User: The target is a PilZ domain-containing protein from Thermodesulfobacteriaceae: MGREAVRIDVVIPLEVTKLDPSEIENRIAHVVGDTSVFSYIPVKDTIDEALNSWLKLINAKLDYLINLMSREKEGFNKLPYKKVNLSEKGLRFISQEPFEINDFVEIKTVLDLYQPVGFYLYGKVVRCKPVEGKFEVAVEFVNLTKDIREKIGFFILQKEREIIREMREI

The starting design is a 65-residue minibinder: SEQLKAYLFQIAYKIYIIQKLYYEKKIDDAIADGGNGDDIIADSEARIKRAYKTYLYTASEIANL

This is the structural model for those sequences.
């Protein structure tokens, strides 16, 4: 029995769409409106800490606005909420339509990481089981980066802490 | 300074991206509204082009600091 990943049941915006197999090699998991490539500062060569701090703050505010506008433009604010069993390695959900084993998929979702974050995730269908006229679909993630895996892991940990806290109040 | 220029380049580019996203949304909405939005589409496309040119000019000024 292999190493077990932590899983949670959540209700989150979700859309899963089949991909042509030729597209999967060029698809890498990423956040919507990611500006990290343009936010890197390689070398410090000035001592004006106050000015640099203000420019850093302005950059962060622009990143927030870009993320918000990008999610809206790409339809993330309109995704239907679905019950999802989520882990760092994959997810399971109920679909109205069947998927084939080894189908590649694009997954659009929004996870709350102190603010809503839109994700493009990619995966391969590993199970499709009929359930009451619908289908329980299990997807294993592919092409994750370390950064995206860590963000998913952080979300799971935060949700676990919330669940535990709520149980203690009962 | 190298760090100061980097922050200013990032700000300039992000302002362009925000303008582009805003006008692309206007274009998408005009298309969805059923086809009498040609003036809105043309204006929005022109504003995206101007935003990019403004970015290039701004980046050139930053490079010369």
């Amino acid at each position: 029995m292999g190493r077990e990943a932590v899983r949670i049941d959540v209700v989150i915006p979700l859309e899963v769409t089949k991909l042509d197999p030729s597209e999967i090699e060029n698809r890498i998991a990423h956040v919507v409106g990611d500006t990290s490539v343009f936010s890197y500062i390689p070398v410090k060569d000035t001592i004006d800490e106050a000015l640099n701090s203000w420019l850093k703050l302005i950059n962060a505010k622009l990143d927030y606005l870009i993320n918000l506008m990008s999610r809206e433009k790409e339809g993330f604010n309109k995704l239907p909420y679905k019950k999802v069993n989520l882990s760092e390695k994959g997810l399971r959900f109920i679909s109205q339509e069947p998927f084939e084993i080894n189908d590649f998929v694009e997954i659009k979702t929004v996870l709350d990481l102190y603010q809503p974050v839109g994700f493009y995730l990619y995966g391969k269908v590993v199970r499709c089981k009929p359930v009451e006229g619908k289908f329980e679909v299990a997807v294993e993630f592919v092409n994750l980066t370390k950064d995206i895996r860590e963000k998913i892991g952080f979300f799971i940990l935060q949700k676990e802490r919330e669940i535990i806290r709520e149980m203690r109040e009962i | 300074s190298e760090q100061l220029k980097a922050y200013l380049f990032q700000i300039a580019y992000k302002i362009y991206i925000i303008q582009k996203l805003y006008y692309e949304k206007k274009i998408d909405d005009a298309i969805a509204d059923g086809g009498n939005g040609d003036d809105i589409i043309a204006d929005s496309e022109a504003r995206i082009k101007r935003a990019y040119k403004t970015y290039l000019y701004t980046a050139s000024e930053i490079a010369n600091l």

What site are we looking at?

Expert: It spans a target loop from Thr35 to Ile47 and a helical stretch from Leu51 to Lys73. The starting binder, our first baseline, cannot be placed on the target with confidence. Each variant's structure and change in binding are computed, not measured.

User: In the first round, is the binder swap p.Lys14Met an upgrade?

Expert: No, it's a predicted downgrade. Methionine keeps a long side chain at this position in helix 1 but removes the positive charge. Neither version has a reliable pose, so no particular contact can be blamed.

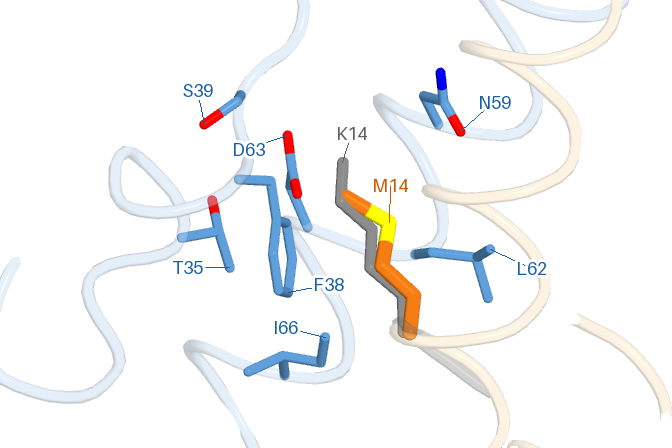
The p.Lys14Met swap, with the old side chain gray, the new one orange, and target residues, including Asn59, Leu62 and Asp63, blue. Here and below, any dashes link polar atoms that lie close in one sampled model; the text goes by what most predictions agree on, which may be fewer bonds.

User: Is p.Ile18Tyr likely to harm binding?

Expert: Yes, it's predicted to be harmful. A branched aliphatic residue in helix 1 becomes a larger aromatic one. Bulk might be the problem, but the placement is too uncertain to tell.

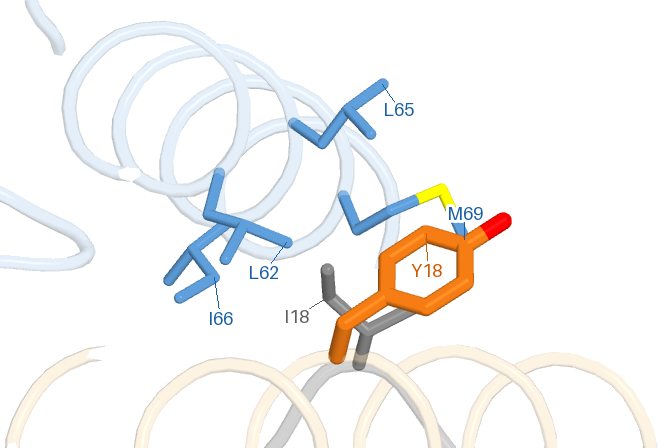
The p.Ile18Tyr swap beside target Leu62, Leu65, Ile66 and Met69.

User: Do p.Glu2Asn, p.Lys14Ser and p.Glu24Ser together leave binding unchanged?

Expert: No, predicted binding goes down. Three charged residues in helix 1 become shorter and neutral. There is still no dependable pose, and their effects can't be separated.

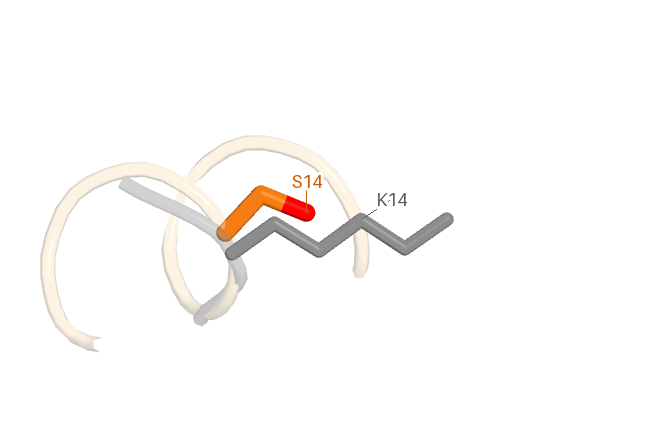
The p.Lys14Ser swap, with the old binder overlaid on the new pose and no target residue near enough to draw.

User: Is p.Lys14Asn an upgrade over the baseline?

Expert: No, it's a computed downgrade. Asparagine can form hydrogen bonds but lacks lysine's reach and charge. The binder's position remains unresolved, so contacts offer no explanation.

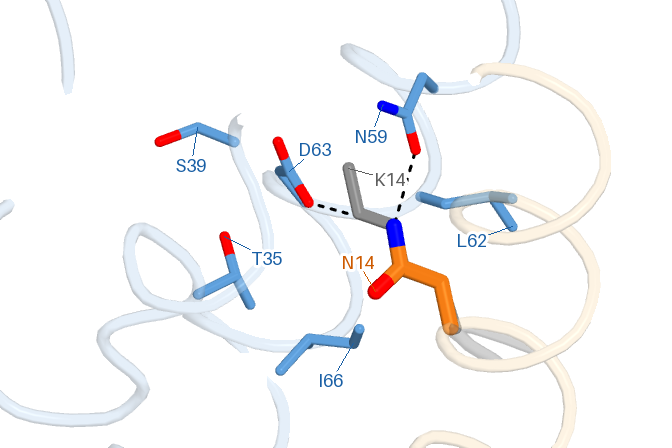
The p.Lys14Asn swap near target Thr35, Asn59, Leu62 and Asp63.

User: Is p.Lys14Tyr likely to be harmful?

Expert: Yes, binding is expected to suffer, again without a trustworthy pose. Hydrophobic, polar and aromatic replacements all trail lysine, which suggests that its charge or long, flexible shape is useful. The starting design remains the baseline.

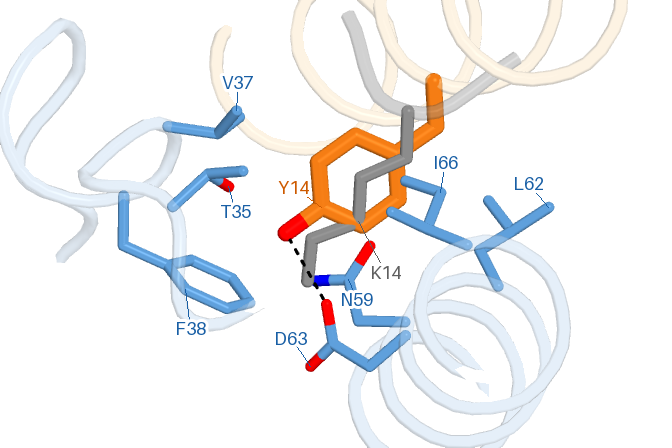
The p.Lys14Tyr swap among target Phe38, Asn59, Leu62 and Asp63.

User: Does combining p.Phe9Tyr, p.Lys25Leu and p.Thr58Val leave binding unchanged?

Expert: No, predicted binding rises sharply, and the binder now has a well-defined pose. Leu25, in helix 1, rests against target Glu72 and Lys73. It may suit the hydrocarbon parts of those side chains while avoiding repulsion between two lysines. Binder Tyr9 in helix 1 and Val58 in helix 2 make no consistent target contact, but could act indirectly, so no single swap gets the credit. All three enter the baseline.

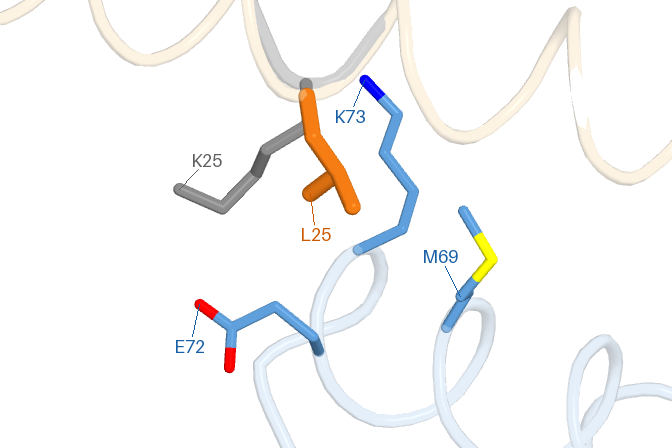
The p.Lys25Leu swap beside target Met69, Glu72 and Lys73.

User: Are p.Ser1Asn, p.Gln3Leu and p.Tyr7Leu an upgrade on that baseline?

Expert: No, they're a large predicted downgrade. At the binder's tip, Ser1 hydrogen-bonds to the backbone of target Asp45, whereas Asn1 only grazes Thr46. In helix 1, Leu3 touches target Asn52 but loses glutamine's hydrogen bonds to the Pro42 and Ile47 backbone. Leu7 gives up tyrosine's contacts with target Ile41 and Ile47 and its hydrogen bond to Asn52. New packing on target Leu55 apparently can't replace that hold on the loop.

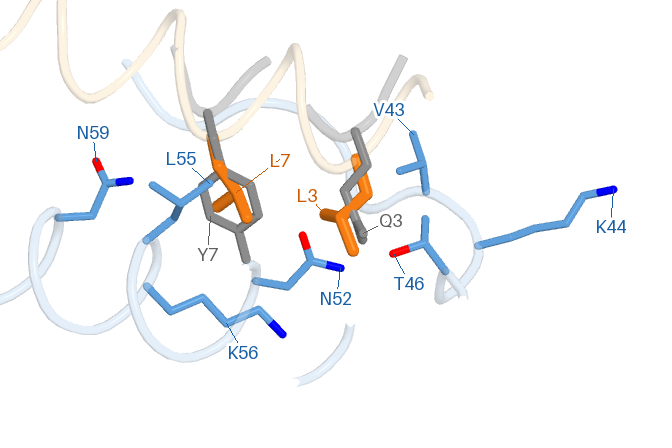
The p.Tyr7Leu and p.Gln3Leu swaps with target Val43, Thr46, Asn52 and Leu55.

User: Is p.Tyr7Leu alone likely to be harmful?

Expert: Yes, it's predicted to hurt, though less than the triple swap. Leucine still meets target Ile41, Asn52, Leu55 and Lys56, and its backbone gains a hydrogen bond to Asn59. However, the Ile47 contact and Asn52 hydrogen bond at this position disappear, as does binder Gln10's bond to target Phe38. Tyrosine's reach and hydroxyl probably both contribute.

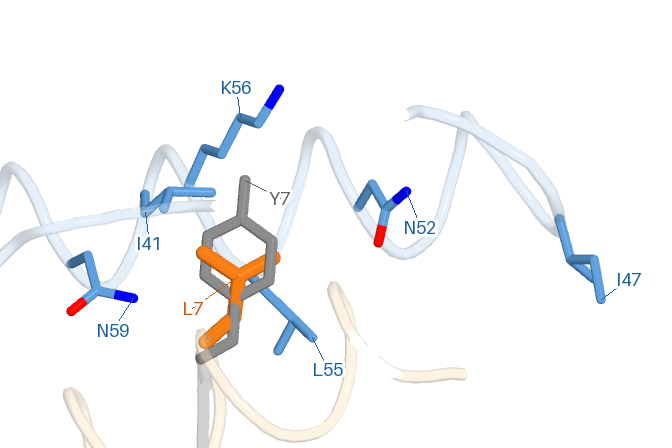
The p.Tyr7Leu swap among target Ile41, Ile47, Asn52 and Leu55.

User: Does p.Tyr22Lys leave binding unchanged?

Expert: No, computed binding goes up greatly. Both tyrosine and lysine merely brush target Met69 from helix 1, so the contacts don't explain the gain. Lys22 joins the baseline.

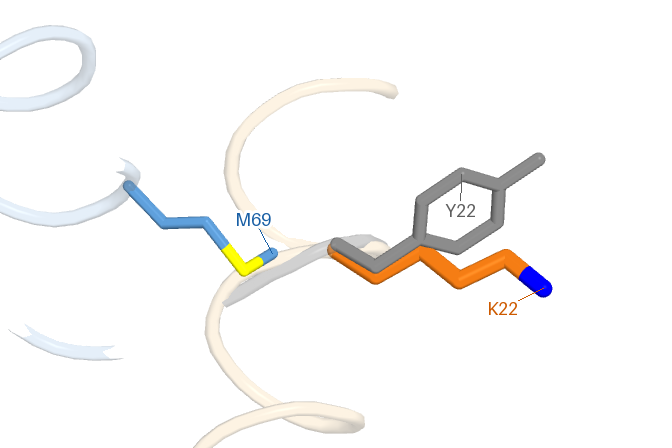
The p.Tyr22Lys swap next to target Met69.

User: Is the set p.Ala6Ser, p.Tyr7Met and p.Arg47Gln an upgrade?

Expert: No, it's a steep downgrade in predicted binding. In helix 1, Ala6 sits against target Pro42, while serine only skims Ser39 and Ile41. Met7 picks up target Tyr40 but loses Ile41, Ile47 and the Asn52 hydrogen bond. The binder's first two residues also lose their bonds to target Asp45. Binder position 47, in helix 2, has no lasting contact either way. A looser grip on the loop is a plausible cause.

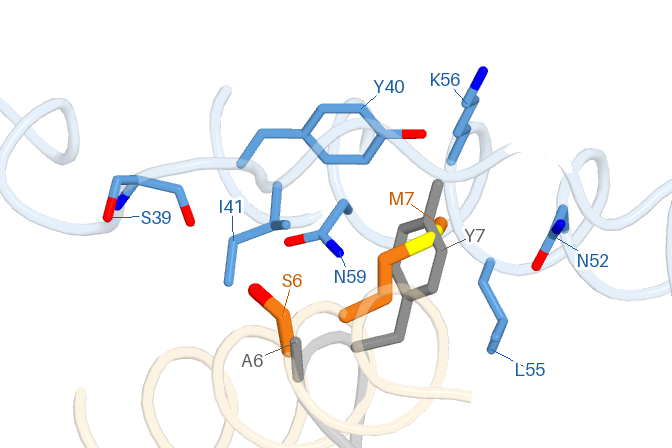
The p.Tyr7Met and p.Ala6Ser swaps with target Ser39, Tyr40, Ile41 and Asn52.

User: Are p.Ser1Lys, p.Ile18Leu and p.Glu24Gln likely to be harmful together?

Expert: Yes, they're predicted to be very harmful, and the pose becomes uncertain. In the baseline, Ser1 bonds to target Asp45, Ile18 nestles among target Leu62, Leu65, Ile66 and Met69, and Glu24 lies against target Lys73. Two swaps look conservative, but the round alters both ends and the middle of the interface, and any of them could be responsible.

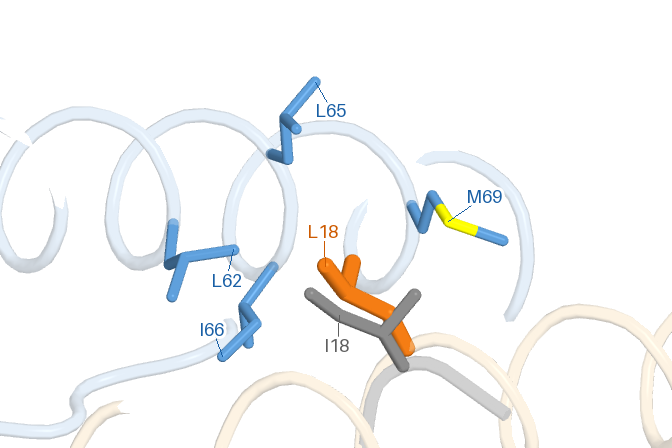
The p.Ile18Leu swap facing target Leu62, Leu65, Ile66 and Met69.

User: Does p.Tyr7Met by itself leave binding unchanged?

Expert: No, modelled binding falls steeply. Methionine keeps Asn52, Leu55 and Lys56 on the target helix, but loses the Asn52 hydrogen bond and the loop's Ile41 and Ile47. Binder Ser1 and Glu2 lose their bonds to target Asp45. This swap alone is enough for a large loss, perhaps because it no longer bridges helix and loop.

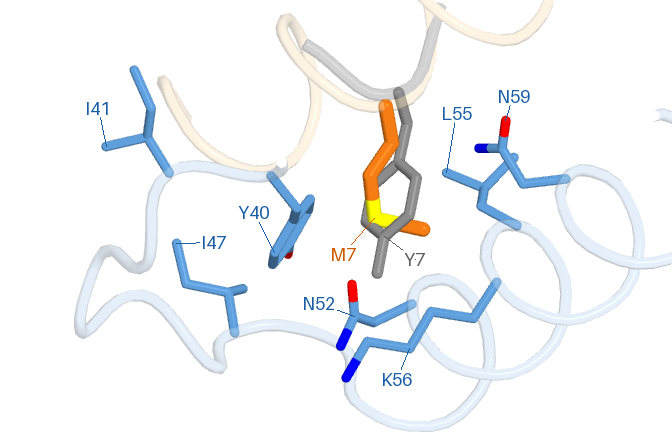
The p.Tyr7Met swap among target Ile41, Ile47, Asn52 and Lys56.

User: Is p.Tyr7Gln an upgrade?

Expert: No, it's a major predicted downgrade. Glutamine touches target Leu55 and Lys56 and hydrogen-bonds to Asn59, while binder Leu4 gains packing nearby. Yet tyrosine's contacts with target Ile41, Ile47 and Asn52 go, along with the tip's bonds to Asp45. Leucine, methionine and glutamine all miss Ile47 and the Asn52 hydrogen bond, suggesting that new contacts elsewhere are poor substitutes.

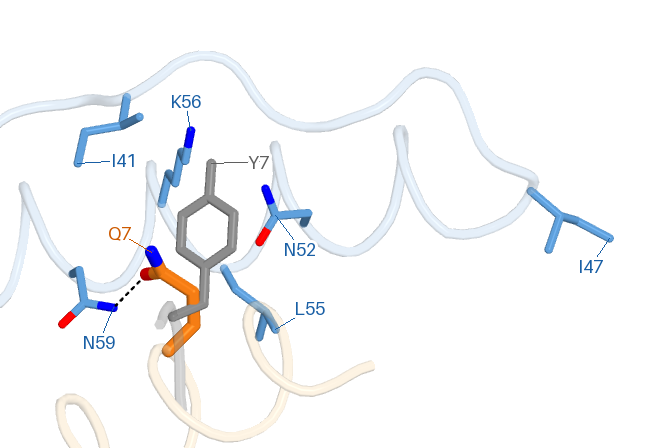
The p.Tyr7Gln swap with target Ile47, Asn52, Leu55 and Asn59.

User: Is p.Leu21His likely to be harmful?

Expert: Yes, the expected harm is severe. Leu21, in helix 1, lies against target Ile66, Met69 and Lys73, and with histidine the binder has no reliable placement. A polar ring probably fits this largely greasy surface poorly.

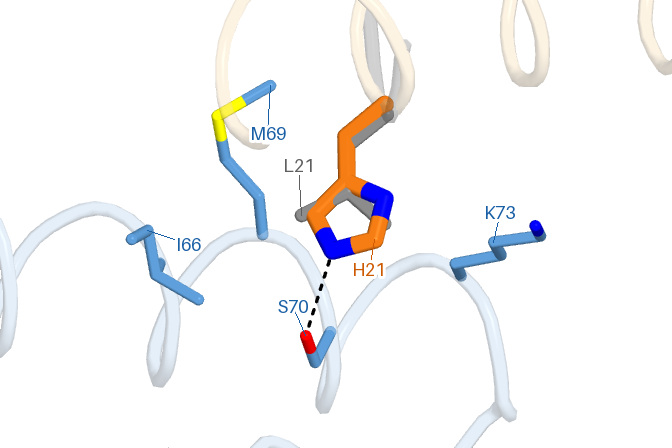
The p.Leu21His swap near target Ile66, Met69, Ser70 and Lys73.

User: Does p.Ile18Trp leave binding unchanged?

Expert: No, predicted binding drops heavily. Tryptophan keeps target Met69 but loses Leu62, Leu65 and Ile66. Binder Leu25 gains Met69, while the distant tip loses contacts with target Asp45. The ring may be too big to let the helices sit together as before, consistent with tyrosine's earlier result here.

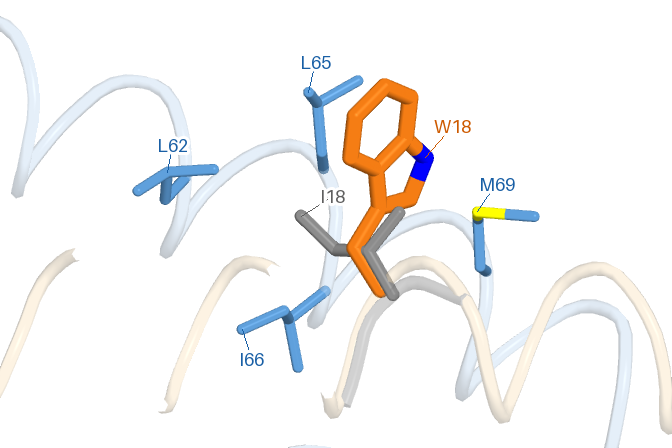
The p.Ile18Trp swap beside target Leu62, Leu65, Ile66 and Met69.

User: Are p.Glu2Tyr, p.Leu4Tyr and p.Gln10Glu an upgrade?

Expert: No, these helix 1 swaps are a predicted downgrade. Tyr2 loses glutamate's contact with target Asp45, while Tyr4 leans on Leu51, which leucine hardly reaches. Gln10 hydrogen-bonds to the backbone of target Phe38, Ser39 and Tyr40, but Glu10 keeps only the Tyr40 bond, possibly because a carboxylate can't donate hydrogen bonds as an amide does. Binder Gln3 also loses its bonds to the loop. The blame can't be assigned to one swap.

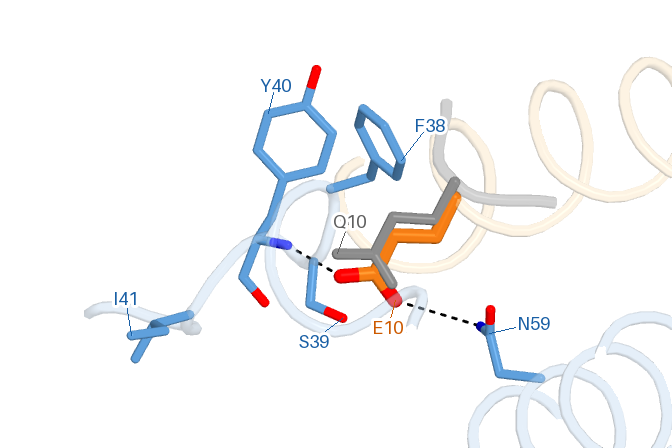
The p.Gln10Glu swap alongside target Phe38, Ser39 and Tyr40.

User: Which design is best overall?

Expert: The baseline carrying p.Phe9Tyr, p.Tyr22Lys, p.Lys25Leu and p.Thr58Val, which has a confident modelled interface and far better predicted binding than the start: SEQLKAYLYQIAYKIYIIQKLKYELKIDDAIADGGNGDDIIADSEARIKRAYKTYLYVASEIANL

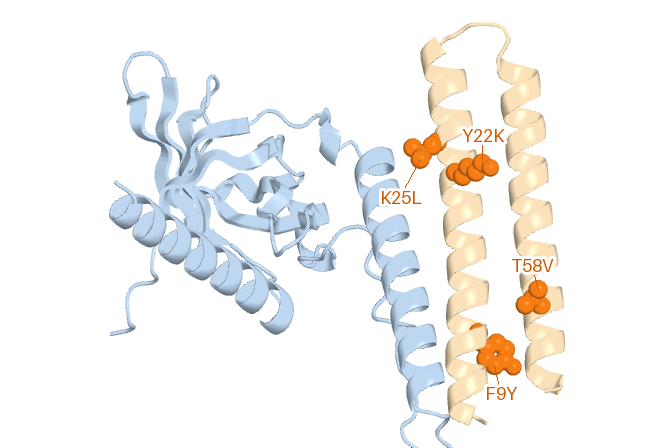
The whole final complex, with the target pale blue, the binder pale orange, and side chains that differ from the start as orange spheres.

User: What does this target want from a binder?

Expert: The predictions favor one long helix that engages both the target's loop and its helix. Along the loop, they favor polar side chains that bond to backbone, as binder Ser1, Gln3 and Gln10 do. Position 7 prefers tyrosine, which links target Ile41 and Ile47 to Asn52, Leu55 and Lys56.

Further along, binder Ile11, Ile15, Ile17, Ile18 and Leu21 cover the hydrophobic strip around target Leu62, Ile66 and Met69. Binder Lys14 forms a salt bridge with target Asp63 and a hydrogen bond with Asn59, which may explain the early preference for lysine. At the far end, binder Leu25 and Asp28 meet target Lys73 through packing and a salt bridge, respectively.

The predictions also favor keeping Lys22, despite its minimal contact, and Tyr9, Leu25 and Val58 as a set. They argue against uncharged replacements at 14, bulky aromatics at 18, histidine at 21, and trading contacts with the target's loop for more packing on its helix.